The target is a multi-ubiquitin domain-containing protein from Nitrososphaerota, possibly just one domain of it.

Target sequence: MFLTFLLTTRLSIEKPLRFVMTEEKQKQEMTKVIFVNKVQIRVEQDTLLGKEILQLAGFNPQEYDLYLNEGGSQGKKIGPDESVRIKNGLRFNAIRREVPYG

Starting binder sequence: LRAHVEMALRMYDEYRRRQAQQGGGHMSPAQRRFFRTLLSTVRSLRRMAERAGADENEELADNRAIADFMIEVLEEDQ

Folding the sequences together gives this model.
Amino acid sequence: MFLTFLLTTRLSIEKPLRFVMTEEKQKQEMTKVIFVNKVQIRVEQDTLLGKEILQLAGFNPQEYDLYLNEGGSQGKKIGPDESVRIKNGLRFNAIRREVPYG
Amino acid sequence: LRAHVEMALRMYDEYRRRQAQQGGGHMSPAQRRFFRTLLSTVRSLRRMAERAGADENEELADNRAIADFMIEVLEEDQ
Repeated sequence: MFLTFLLTTRLSIEKPLRFVMTEEKQKQEMTKVIFVNKVQIRVEQDTLLGKEILQLAGFNPQEYDLYLNEGGSQGKKIGPDESVRIKNGLRFNAIRREVPYG
Repeated sequence: LRAHVEMALRMYDEYRRRQAQQGGGHMSPAQRRFFRTLLSTVRSLRRMAERAGADENEELADNRAIADFMIEVLEEDQ
């Protein structure tokens, strides 16, 4: 009984630790890396909405507009509900939206 | 190659974090050494991806694109 408990406990502890390292390596190899304002963001999804990209990078979608940089100045504006197919190395800029005065 | 890109990305995060703590501007001697090492590492990775045929392999092209952007950011700070 005691020997069985020790083996089970030891295997359970080592198994989660070993599993976490393996899963983390697989996750890193399968995740895509994009950049928002030069900050790397790791994503597992194949598509994201513009607002979701902003949220992941820590920007309020109600205060910021998202642009996909294509080598020009600001690049293409991405609507908050526009789907973007995620690909490694995509470069985004989050730019604060001006608040109109009424 | 992907494992090396992941290491460079961790170094890039650390570089950006240290830069944010300093408030920008001047690099300390230790930060400058770290910056030079990181830039050299990413440039080597770009060359490796090119030699391995990034034009013919989507995974290598993806790794090249990540390296290209890191180099652009680092060269701007140079």

None of these binders has been made or tested, and all structures and binding effects are computed predictions.

## Variant 1

Q: Binder Asp13 hydrogen-bonds to and lies against target Gln40, while binder Glu76 forms a salt bridge with target Lys38. Is Asp13 to Gln plus Glu76 to Lys expected to enhance or reduce affinity?

A: It is expected to reduce it, and no reliable bound structure emerges. Lysine at 76 would turn attraction to Lys38 into repulsion, though this variant cannot separate the two mutations.

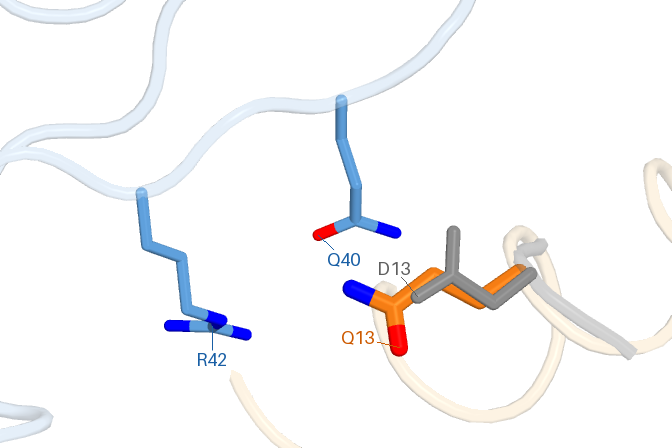
Asp13 to Gln, overlaid on the incumbent's pose near target Gln40 and Arg42, with the old side chain gray, the new one orange and target residues blue. The close-ups each come from a single predicted structure, whose polar contacts are dashed; a bond that most other predictions lack is treated as absent in the text.

## Variant 2

Q: Binder Leu39, in helix 2, makes no consistent contact with the target. Would I regret ordering Leu39 to Phe?

A: Probably, as predicted binding is far worse and the docking becomes uncertain. Interface contacts do not explain this; perhaps the larger ring disturbs the binder's own packing.

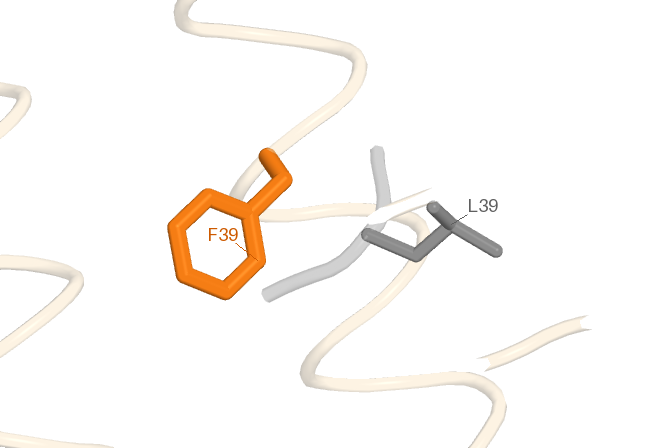
Leu39 to Phe, overlaid on the incumbent's pose, with no target residue near enough to show.

## Variant 3

Q: Binder Asp62, in helix 3, rests against target Asn88 and hydrogen-bonds to it. Does Asp62 to Leu make the binder stick better?

A: No, predicted binding is much weaker, with no dependable pose. A bulky, nonpolar side chain may fit poorly against this polar target loop.

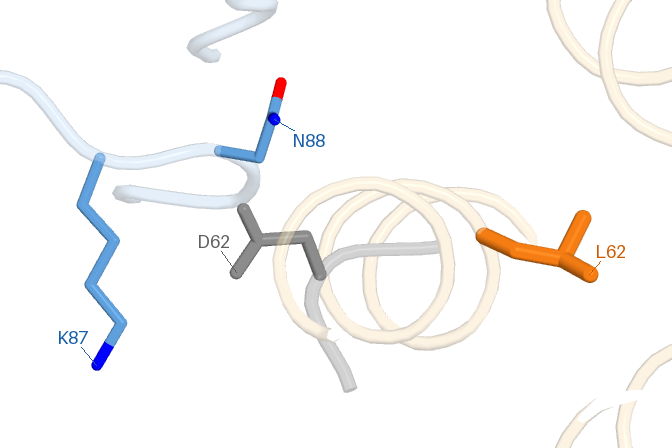
Asp62 to Leu, overlaid on the incumbent's pose beside target Lys87 and Asn88.

## Variant 4

Q: Binder Phe69 packs against target Phe35, Lys38 and Arg91. How does the Phe69 to Leu variant bind compared with the incumbent?

A: It is predicted to bind far more weakly and cannot be placed with confidence. Leucine is still hydrophobic, but it probably lacks the reach and flat face needed to meet a phenyl ring and two long, basic side chains.

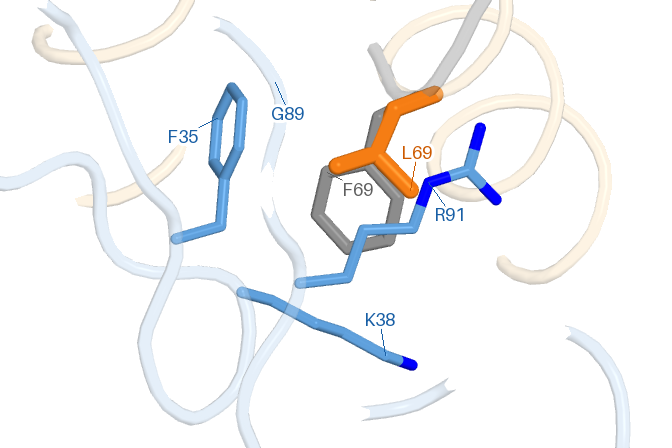
Phe69 to Leu, overlaid on the incumbent's pose among target Phe35, Lys38, Gly89 and Arg91.

## Variant 5

Q: Binder Asp62 to Gly removes the side chain that touches and hydrogen-bonds to target Asn88. Is this a gain, a loss or neutral for binding?

A: A predicted gain, and this variant becomes the incumbent. Gly62 only brushes target Asn88 and Gly89, but binder Ala65 now packs against Gly89 and binder Met70 against target Phe35. Removing bulk may let helix 3 settle closer, which would also account for leucine faring poorly here.

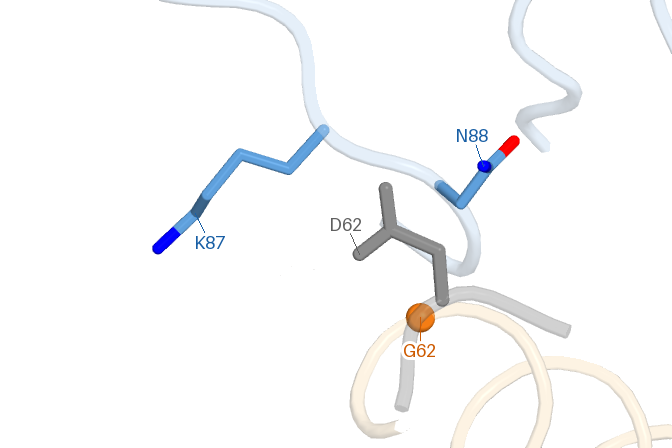
Asp62 to Gly beside target Lys87 and Asn88.

## Variant 6

Q: Binder Ile66 sits against target Phe35 and Asn88, and binder Phe69 against Phe35, Lys38 and Arg91. Is Ile66 to Val plus Phe69 to Trp expected to raise or lower affinity?

A: It is expected to lower it greatly, leaving no trustworthy pose. Valine could leave a gap over Phe35, tryptophan could crowd the site, or both.

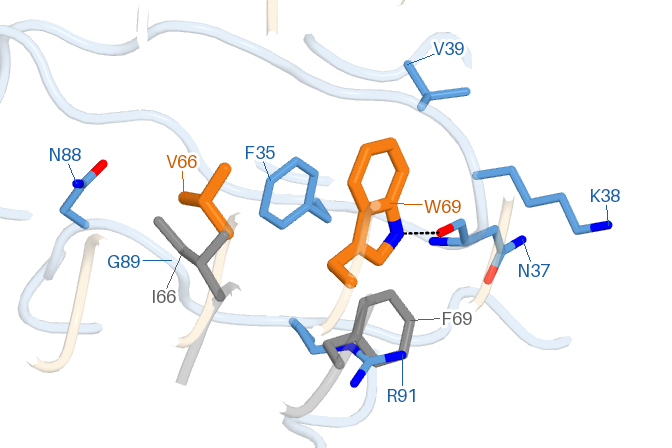
Ile66 to Val and Phe69 to Trp, with target residues including Phe35, Lys38, Asn88 and Arg91.

## Variant 7

Q: Binder Arg2 now only grazes target Gln28 and Glu29, while binder Arg16 lies along target Lys38. Would I regret ordering Arg2 to Tyr with Arg16 to Trp?

A: Probably, since predicted binding gets worse. Tyr2 packs against Gln28, but Trp16 finds no steady partner, and binder Ala65 loses its packing with target Gly89. A rigid ring may follow Lys38 less well than flexible arginine does, though either mutation could be responsible.

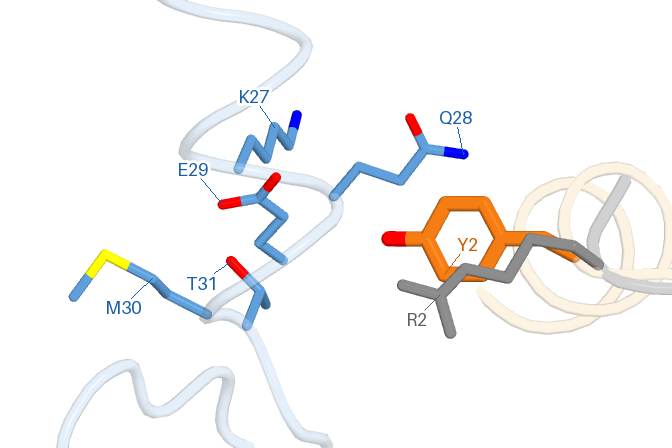
Arg2 to Tyr near target residues Lys27 through Thr31.

## Variant 8

Q: Binder Arg2 lightly touches target Gln28 and Glu29, and binder Arg16 packs against target Lys38. Does Arg2 to Gln with Arg16 to Ile improve the binder's hold?

A: No, it is predicted to weaken it. Gln2 makes no lasting contact, and Ile16 only skims target Lys38 and Val39. Binder Tyr12 gains packing with target Gln40, but the salt bridge from binder Glu6 to target Arg42 disappears. The shorter side chains may anchor helix 1 less well, although their separate effects are unknown.

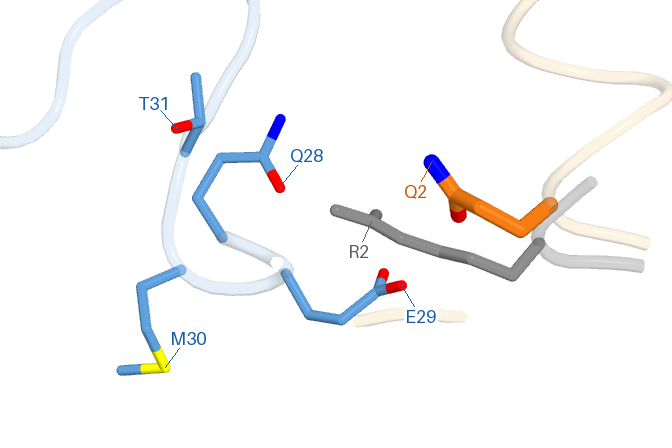
Arg2 to Gln near target Gln28, Glu29, Met30 and Thr31.

## Variant 9

Q: Binder Gly62 brushes target Asn88 and Gly89, and binder Glu76 pairs with target Lys38. How does Gly62 to Glu plus Glu76 to Met compare with the incumbent?

A: Modelled binding is far weaker, with no convincing bound arrangement. Glutamate returns bulk to a spot that seems short of room, and methionine cannot form the salt bridge. Either could account for the drop.

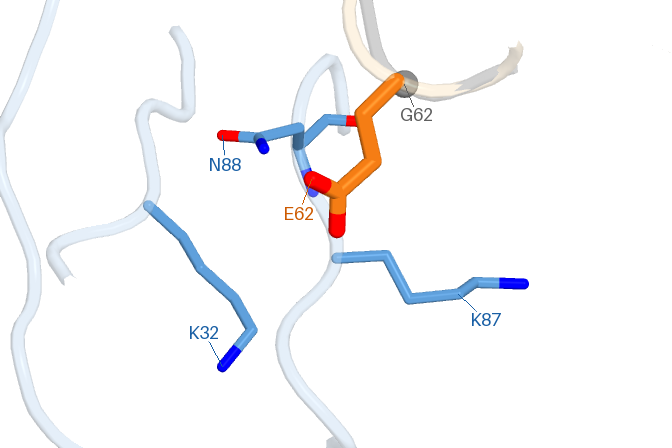
Gly62 to Glu, overlaid on the incumbent's pose near target Lys32, Lys87 and Asn88.

## Variant 10

Q: Binder Phe69 contacts target Phe35, Lys38 and Arg91. Should Phe69 to Tyr be labelled a gain, a loss or neutral?

A: A computed gain, so Tyr69 joins Gly62 in the incumbent. It keeps the same partners, while binder Asp13 loses its hydrogen bond and packing with target Gln40, and binder Ala65 its packing with target Gly89. These contacts do not explain the improvement. Tyrosine retains the ring that leucine lacked, and its hydroxyl may suit the charged surroundings.

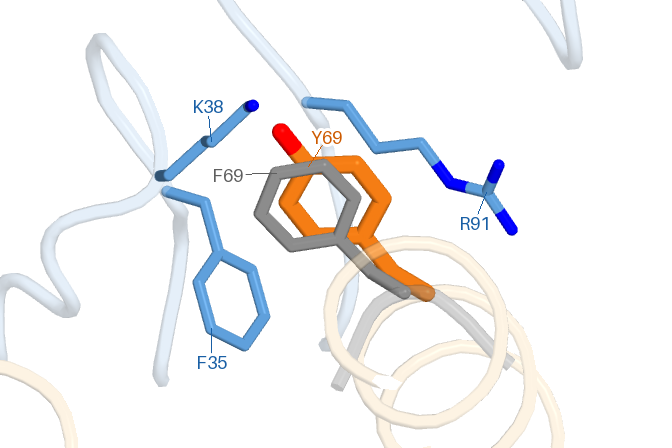
Phe69 to Tyr among target Phe35, Lys38 and Arg91.

## Variant 11

Q: Binder Arg16 rests on target Lys38, and binder Glu72 forms a salt bridge with target Arg91. Is Arg16 to Glu plus Glu72 to Trp expected to enhance or reduce affinity?

A: It is expected to reduce it sharply, and the pose becomes unreliable. Glu16 could in principle attract Lys38, but it has less reach than arginine, and Trp72 gives up the charge pairing with Arg91. Neither effect is isolated.

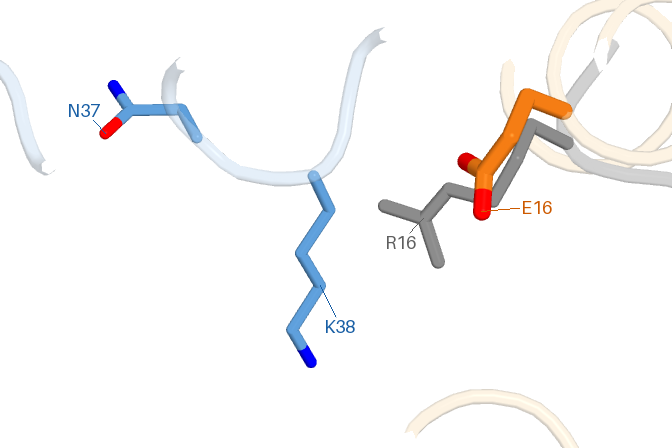
Arg16 to Glu near target Asn37 and Lys38.

## Variant 12

Q: Binder Asp13 is now only in light contact with target Gln40. Would I regret ordering Asp13 to Glu?

A: Not really, as predicted binding is about the same, and the incumbent stays. Glu13 touches Gln40 just as lightly, so the extra methylene appears to add nothing.

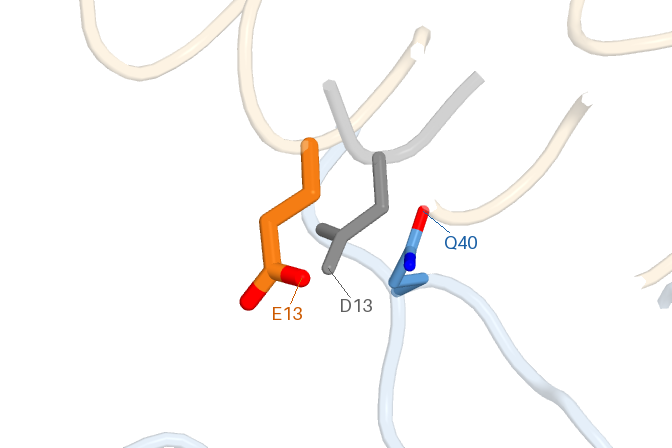
Asp13 to Glu beside target Gln40.

## Variant 13

Q: Binder Leu9 packs against target Val33 and Gln40, with a backbone hydrogen bond to Gln40. Does Leu9 to Lys help the binder stick?

A: No, predicted binding is far worse, with no well-defined complex. Lysine probably puts a charge where Val33 favors a nonpolar partner, and nearby target Arg42 may repel it.

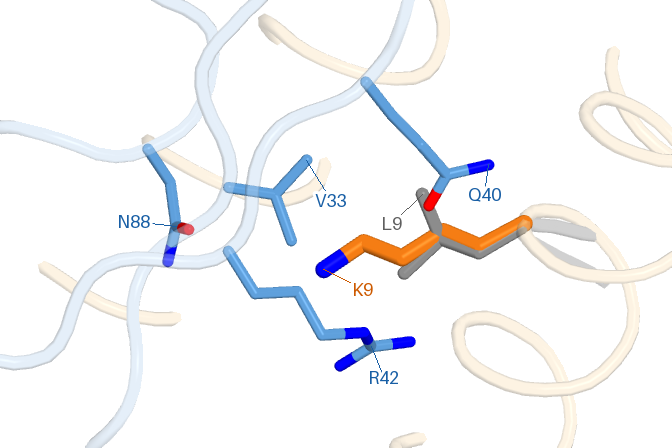
Leu9 to Lys, overlaid on the incumbent's pose near target Val33, Gln40, Arg42 and Asn88.

## Variant 14

Q: Binder Asn63 has no stable target contact, while binder Met70 packs against target Phe35. How does Asn63 to Tyr plus Met70 to Ile bind relative to the incumbent?

A: It is predicted to bind more tightly, and both mutations are carried forward. Tyr63 only grazes target Asn88, and Ile70 only grazes Phe35. The new bonds appear on helix 1, where binder Asp13 regains its hydrogen bond and packing with target Gln40, and binder Arg16 hydrogen-bonds to the backbone of target Lys38. The pair may subtly reseat the binder, but neither mutation can be credited alone.

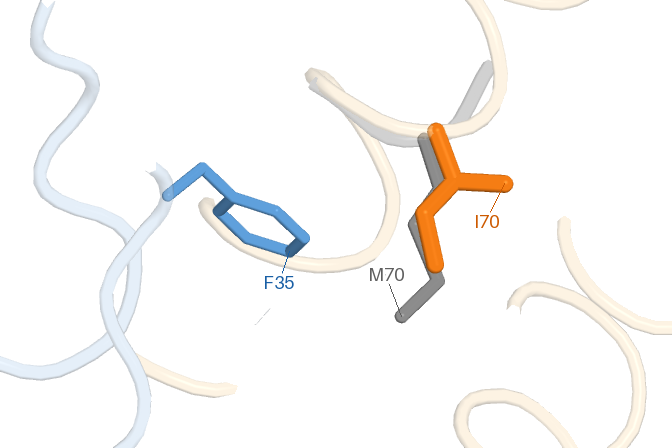
Met70 to Ile beside target Phe35.

## Variant 15

Q: Binder Glu6 forms a salt bridge with target Arg42. Is Glu6 to Leu a gain, a loss or neutral?

A: A large predicted loss, with no credible pose. Leucine cannot balance the charge on Arg42, which suggests that this salt bridge is an important anchor for helix 1.

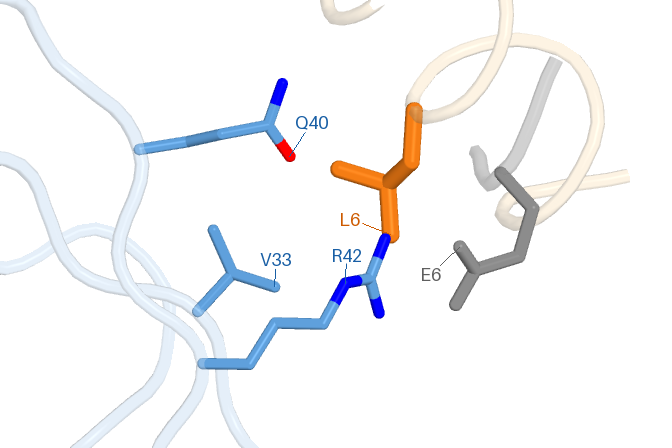
Glu6 to Leu, overlaid on the incumbent's pose near target Val33, Gln40 and Arg42.

## Variant 16

Q: Binder Asp13 once again packs against and hydrogen-bonds to target Gln40. Is Asp13 to Gln, by itself, expected to raise or lower affinity?

A: It is expected to do neither, so the incumbent is kept. Gln13 makes only slight contact with Gln40, and binder Arg16 loses its bond to the target Lys38 backbone. Binder Ile70 now packs against target Phe35, which may compensate. This tolerance points to Glu76 to Lys as the likelier problem in variant 1, although the background has since changed.

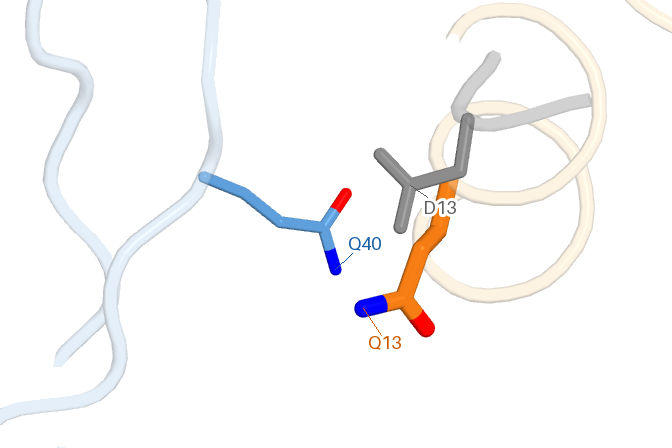
Asp13 to Gln beside target Gln40.

## Variant 17

Q: Binder Ala65 lightly touches target Asn88, Gly89 and Arg91. Would I regret ordering Ala65 to Val?

A: Probably, because predicted binding is far worse, and alanine stays. Val65 does pack against Gly89, so the contacts alone do not explain the result. Its branched side chain may hold helix 3 away from the loop, and valine also favors helices less than alanine does.

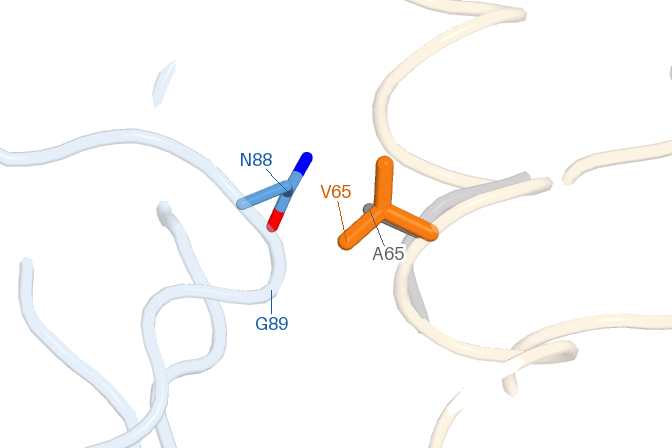
Ala65 to Val near target Asn88 and Gly89.

## The final design

The best design is variant 14, which carries Asp62 to Gly, Asn63 to Tyr, Phe69 to Tyr and Met70 to Ile. It is predicted to bind far better than the starting binder, with a confidently modelled interface.

Final binder sequence: LRAHVEMALRMYDEYRRRQAQQGGGHMSPAQRRFFRTLLSTVRSLRRMAERAGADENEELAGYRAIADYIIEVLEEDQ

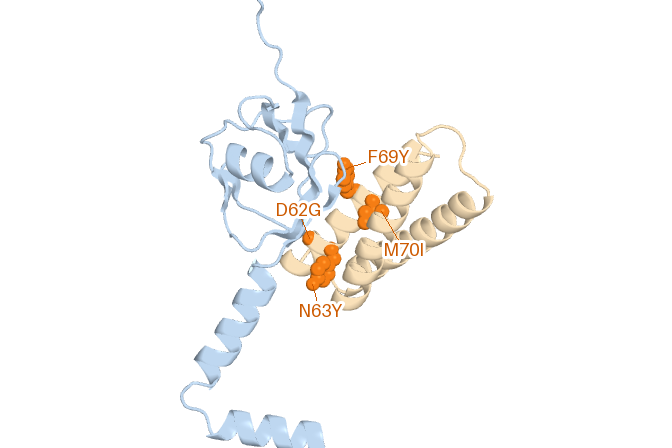
The final complex, with the target pale blue, the binder pale orange and the side chains that differ from the start as orange spheres.

## What this target wants

On binder helix 3, the predictions favor a six-membered aromatic ring at 69 against target Phe35, Lys38 and Arg91, with tyrosine ahead of phenylalanine and leucine far behind. Ile66 and Val73 add nonpolar packing alongside it. Facing the target's Asn88 and Gly89 loop, small residues do best: glycine at 62 and alanine at 65. Tyr63 and Ile70 are favored as a pair.

On binder helix 1, the models favor nonpolar Leu9 against target Val33 and acidic Glu6 opposite target Arg42. Tyr12 packs against Phe35 and hydrogen-bonds to the Lys38 backbone. Position 13 tolerates aspartate, glutamate or glutamine.

Binder Glu72 and Glu76 pair with target Arg91 and Lys38, while binder Arg2 and Arg16 reach target Gln28 and Lys38. The predictions support keeping them, though less firmly, since each was changed only alongside another residue.

The computed results argue against stripping away the salt-bridging acids, placing lysine at 9, adding bulk at 62 or 65, or replacing Leu39 with phenylalanine, even though it lies away from the interface.